The target is a fluoroacetyl-CoA-specific thioesterase-like domain-containing protein from Sordariomycetes fungi, and the sequence here may be one domain of it. Its site consists of a strand near the N-terminus, together with nearby residues from a helix and another strand.

Target sequence: MWRTVRVKLTNAQLRVKSSDLASAISTDSQDAFPNVFATARLVALMEIASTRALTPLLQPGQLSVGVSIDMTHSAPTPPGAEVTATATYVGKDEKLYVFDVVAKDEGGEVGKAVHRRPIVNAK

Starting design, a 63-residue minibinder: MEIEIQQRGGRVRFRARGRLFVAERAEDRPEVAADFARFLARKISPEAMRAKLTVARDFLSQN

In silico complex, binder last:
């Protein structure tokens, strides 16, 4: 039996919707936010891209969990625009799998991060 | 660019862009992996190559 891994481009995309704005997360009408893609939603997109990049190394019954992300959100993205996060696996630091993540929209780079995740057994 | 790594016992196949590199025995693997790395280096950036080969290395070290 051959065991096989395929390593391809790993990214996550979304088109910014009203649910992706910081105002959609807020529970207080006095909170004021610009009408642009929320930093927290960009972090989620970066995590998804990184999870996809780690999939080739998962064995049956394993998952990964995020433990840290060091990120910069450097440009706003308006509703209706598409954002793509691309994760590159750069290696392990002890038990942590480390990813460099870049996010772009039509105007260019909008964010970057270093993200770390261990592999864990699913219950 | 997608790469594919297959293993059965000591045998390993490295595949990309219709090219196939085969290590028939475990002792052949370092030389064949180096040939595959040189092939990738002509096609993709050093950063992209390193990331893909790091996945391959970690995959092959699993049992």
């Amino acid at each position: 039996m051959w065991r096989t891994v395929r390593v391809k481009l790993t990214n996550a995309q979304l088109r910014v919707k009203s649910s992706d704005l910081a105002s959609a997360i807020s529970t207080d009408s006095q909170d004021a936010f610009p009408n642009v893609f929320a930093t927290a939603r960009l972090v989620a997109l970066m995590e998804i891209a990184s999870t996809r990049a780690l999939t080739p190394l998962l064995q049956p019954g394993q998952l990964s969990v995020g433990v840290s992300i060091d990120m910069t959100h450097s440009a706003p993205t308006p509703p209706g625009a598409e954002v793509t996060a691309t994760a590159t696996y750069v290696g392990k630091d002890e038990k942590l799998y480390v990813f460099d993540v870049v996010a772009k929209d039509e105007g260019g780079e909008v964010g970057k991060a270093v993200h770390r995740r261990p592999i864990v057994n699913a219950k | 660019m997608e790469i594919e790594i297959q293993q059965r016992g000591g045998r390993v196949r490295f595949r990309a862009r219709g090219r196939l590199f085969v290590a028939e025995r475990a002792e052949d693997r370092p030389e064949v992996a180096a040939d595959f790395a040189r092939f990738l280096a002509r096609k993709i950036s050093p950063e992209a190559m390193r990331a893909k080969l790091t996945v391959a290395r970690d995959f092959l070290s699993q049992n």

The binder's first strand pairs with the target's strand, with binder I3, I5 and Q7 making backbone hydrogen bonds to target V7, V5 and R3, respectively. The binder's second helix lies against the same stretch and reaches target L57 and Y89. All structures here are computed, and each outcome is a prediction of how binding changes, not a measurement.

## Design 1: K52F

Binder K52, in the second helix, rests against target V7. With phenylalanine in its place, the design ranks worse than the start, which remains the running best. The variant has no reliable pose from which to read contacts. A rigid ring may fit beside the valine less easily than lysine's flexible chain.

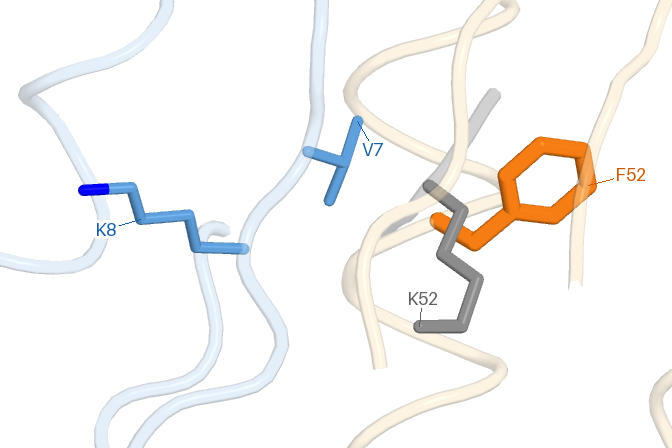
K52F near target V7 and K8, with the old side chain in gray, the new one in orange and target residues in blue. Throughout, dashed lines are the polar contacts of just the one model drawn; the discussion ignores those that don't recur across predictions.

## Design 2: E2D

Binder E2 lies in the loop before the first strand and contacts target R6 and K8. Shortening it to aspartate ranks better, and this design becomes the running best. D2 keeps the contact with target K8 and gives up R6. The shorter side chain may hold a negative charge near this basic patch with less flexibility, though the contacts alone do not explain the gain.

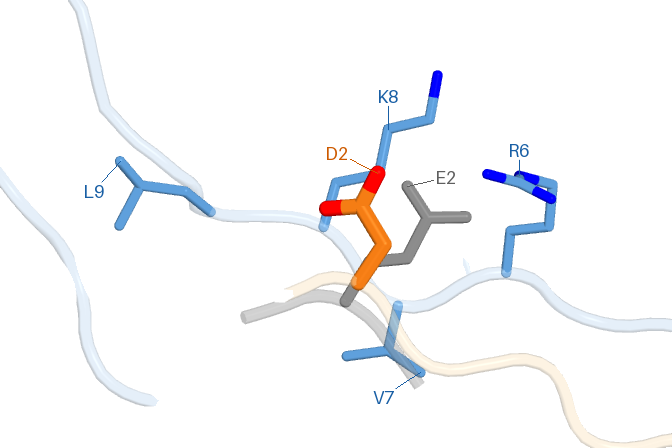
E2D beside target R6, V7, K8 and L9.

## Design 3: Q6L

Binder Q6, in the first strand, lies against target W2 and T4 and hydrogen-bonds to T4. The leucine variant ranks far worse than the running best and cannot be placed on the target with confidence. Leucine is similar in size but has no polar group, which suggests that the bond to the threonine matters.

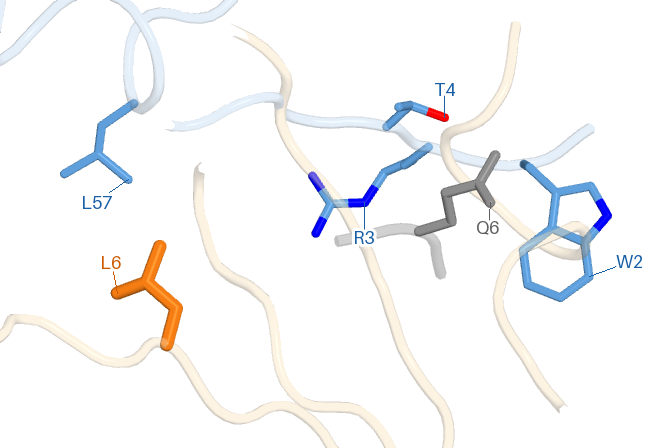
Q6L laid onto the earlier design's pose, with target W2, R3, T4 and L57.

## Design 4: F59N

In the second helix, binder F59 covers target R3, T4 and V5, and its backbone hydrogen-bonds to R3. Asparagine here ranks far worse than the running best. No dependable complex emerges, probably because a small polar amide cannot replace the ring's broad nonpolar surface against the target strand.

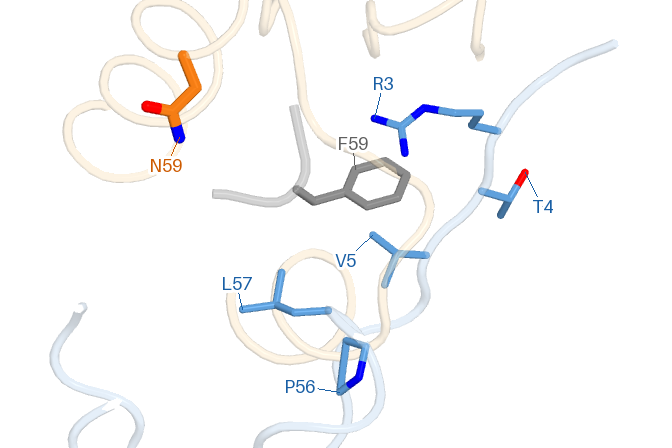
F59N laid onto the earlier design's pose, with target R3, T4, V5, P56 and L57.

## Design 5: K52F with D2 present

K52F is now made on the design carrying E2D, where binder K52 only grazes target V7, K8 and L9. The result ranks far worse than the running best, so lysine stays. Again the pose is uncertain. Both backgrounds suggest that a neighboring valine is not enough to make this position suit an aromatic ring.

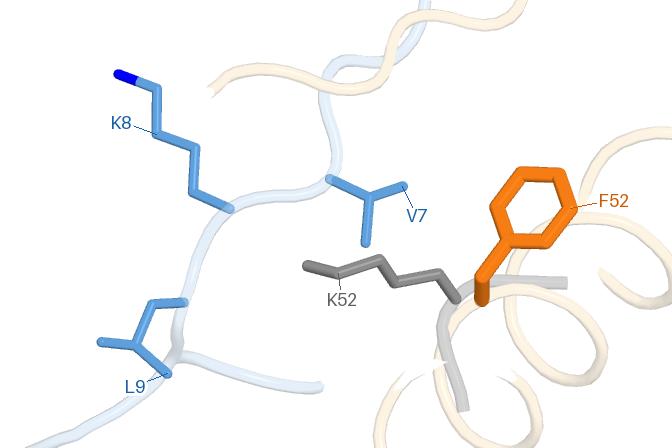
K52F laid onto the earlier design's pose, with target V7, K8 and L9.

## Design 6: Q7Y

Binder Q7, in the first strand, pairs its backbone with that of target R3 and also hydrogen-bonds to R3 through its side chain. Changing it to tyrosine gives a design that ranks far worse than the running best, with no trustworthy placement. Tyrosine could in principle keep the backbone pairing, so its bulk may be the problem.

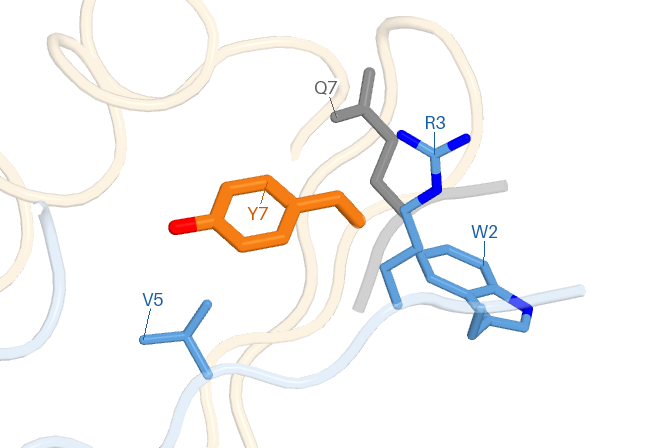
Q7Y beside target W2, R3 and V5.

## Design 7: R11E

This mutation reverses the charge of binder R11, a second-strand residue that leans on target W2. The design ranks about level with the running best, and the mutation is not carried forward. E11 still touches target W2, and binder N63 gains a contact with target R3. The tryptophan seems to accept the carbon stem of either side chain, whatever its charge.

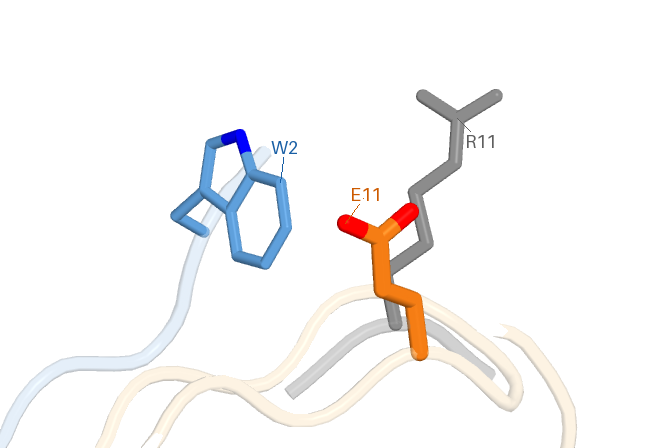
R11E next to target W2.

## Design 8: F59Y

Tyrosine adds a hydroxyl to binder F59, the helix residue lying over target R3, T4 and V5. Against the running best, it ranks far worse, and its position on the target is unresolved. Taken with F59N, this suggests that a ring alone is insufficient: the space may be too tight or too nonpolar for a hydroxyl.

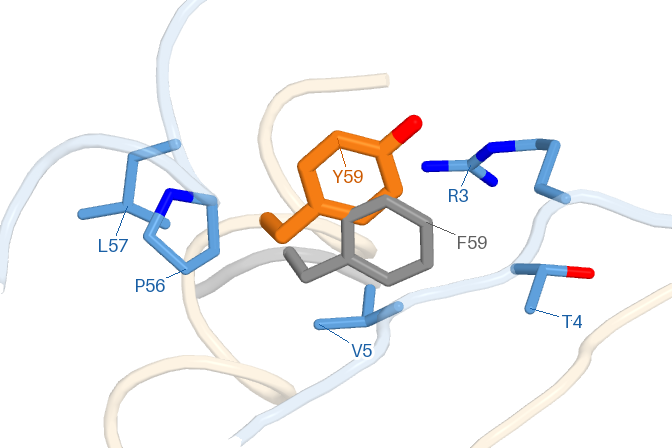
F59Y among target R3, T4, V5, P56 and L57.

## Design 9: I5T

Binder I5 sits midway along the paired strand, sharing backbone hydrogen bonding and a side-chain contact with target V5. The threonine variant ranks far worse than the running best and yields no convincing pose. Threonine keeps the beta-branched shape that suits strands, so the likely cost is a smaller, more polar side chain in a hydrophobic setting.

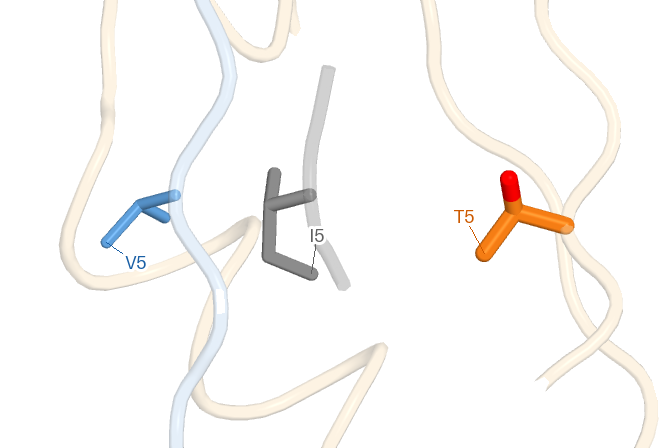
I5T laid onto the earlier design's pose, with target V5.

## Design 10: D58I

From the second helix, binder D58 touches target L57 and hydrogen-bonds to target Y89. With isoleucine here, the design ranks far worse than the running best. Its contacts cannot be assigned reliably. Isoleucine might suit the neighboring leucine, but its side chain cannot accept a hydrogen bond from tyrosine, and that loss plausibly dominates.

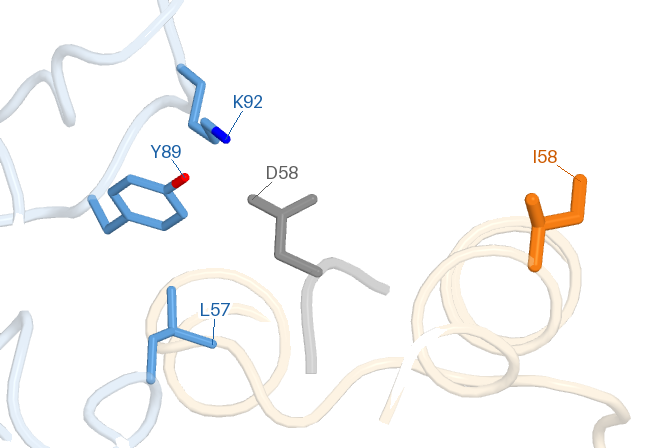
D58I laid onto the earlier design's pose, with target L57, Y89 and K92.

## Design 11: L60M

Binder L60, late in the second helix, makes only glancing contact with target R3. Methionine ranks far worse than the running best, leaving no well-defined complex. So slight an original contact explains little, although a flexible, unbranched chain may support this end of the helix less well than leucine.

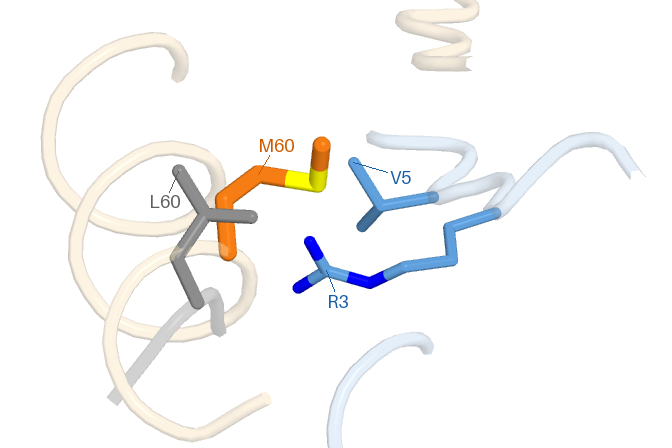
L60M near target R3 and V5.

## Design 12: Q62H

Binder Q62, in the C-terminal loop, hydrogen-bonds to the backbone of target L57. Histidine at this position ranks far worse than the running best, and the binder has no settled placement. The ring may be unable to reproduce the reach and angle of glutamine's amide, loosening the tail's attachment.

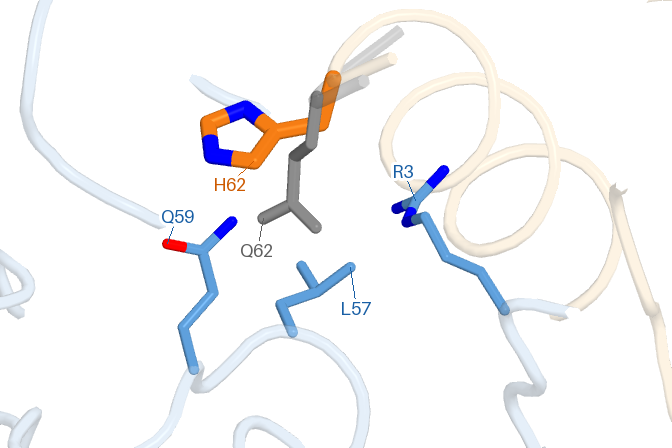
Q62H with target R3, L57 and Q59.

## Design 13: L60F

Phenylalanine replaces binder L60, the helix residue that just brushes target R3. The design ranks far better and becomes the running best, carrying both E2D and L60F. F60 packs against target R3 and V5, while binder I5 loses its packing with V5 and binder Q7 its side-chain hydrogen bond to R3. Both keep their backbone pairing. A broad, rigid ring probably fills space that neither leucine nor methionine fills well, outweighing those losses.

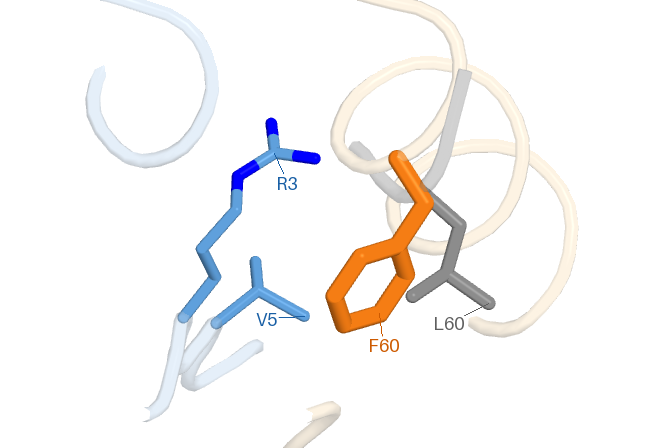
L60F near target R3 and V5.

## Design 14: A51G

Binder A51, in the second helix, sits at the very edge of contact with target T88 and Y89. Removing its methyl group gives a design that ranks far worse than the running best. G51 remains marginally in touch with the same residues, but binder V55 loses target V7, and binder F59 loses both its packing and its backbone hydrogen bond with target R3. Glycine favors helices less than alanine does, so it may loosen or shift the helix and disturb contacts farther along.

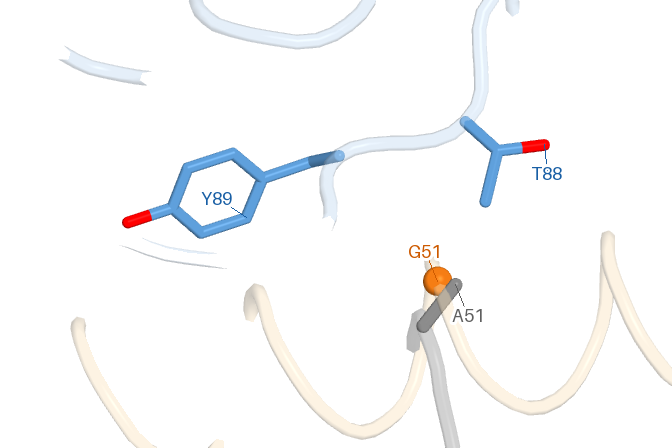
A51G beside target T88 and Y89.

## Design 15: E4K

Binder E4, in the first strand, contacts target T4 and R6 and forms a salt bridge with R6. Lysine here ranks far worse than the running best and gives no credible pose. The likely reason is that it removes the salt bridge and sets a positive charge beside the arginine.

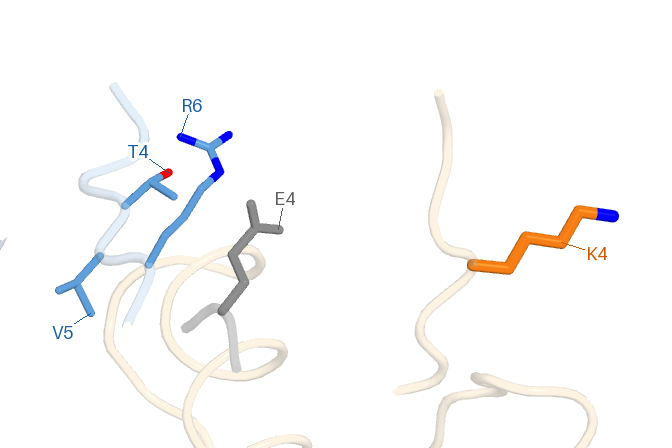
E4K laid onto the earlier design's pose, with target T4, V5 and R6.

## Design 16: F59E

Binder F59, now next to F60, still spans target R3, T4 and V5, with its backbone bonded to R3. The glutamate variant ranks far worse than the running best, and its binding mode is uncertain. Any attraction to target R3 apparently cannot repay losing the ring and bringing a charge against V5. As with asparagine and tyrosine, added polarity seems poorly tolerated here.

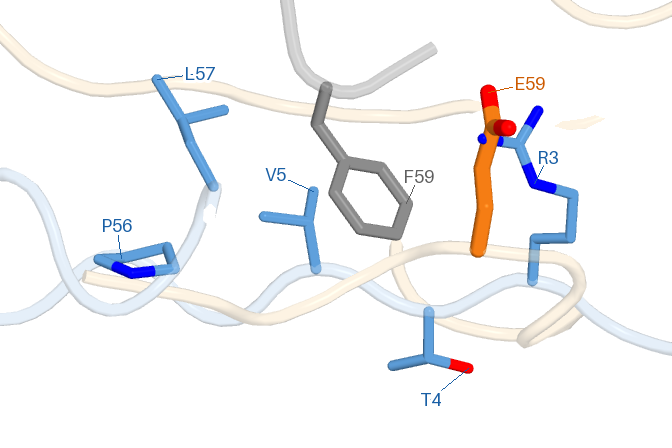
F59E among target R3, T4, V5, P56 and L57.

## The resulting binder

The best design overall is design 13, which carries E2D and L60F. It ranks far better than the start in predicted binding, and its interface is modelled with confidence.

Final sequence: MDIEIQQRGGRVRFRARGRLFVAERAEDRPEVAADFARFLARKISPEAMRAKLTVARDFFSQN

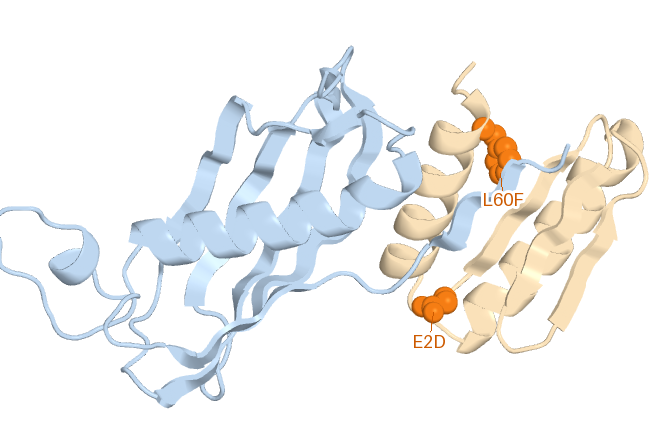
The whole final complex, with the target in pale blue, the binder in pale orange and the side chains changed by E2D and L60F as orange spheres.

The predictions favor a binder that pairs a strand with target R3 to V7 through the backbones of binder I3, I5 and Q7. Along that strand they prefer aspartate at position 2 beside target K8, glutamate at 4 opposite target R6, hydrophobic isoleucine at 5, and glutamine at 6 and 7, with Q6 hydrogen-bonding to target T4. Binder position 11, against target W2, accepts either arginine or glutamate.

On the helix, they favor phenylalanine at both 59 and 60, covering target R3 to V5. Polar partners flank these rings: binder D58 for target Y89, and binder Q62 for the backbone of target L57. Alanine at 51 and lysine at 52 are worth keeping despite their modest contacts.

In the binder, the predictions argue against polar replacements at 5 or 59, a positive charge at 4, nonpolar replacements at 6 or 58, glycine at 51, methionine at 60, and the rings tried at 7, 52 and 62. Most of these preferences rest on a single alternative residue, often without a reliable pose. The best supported is for an unsubstituted, nonpolar aromatic ring at position 59.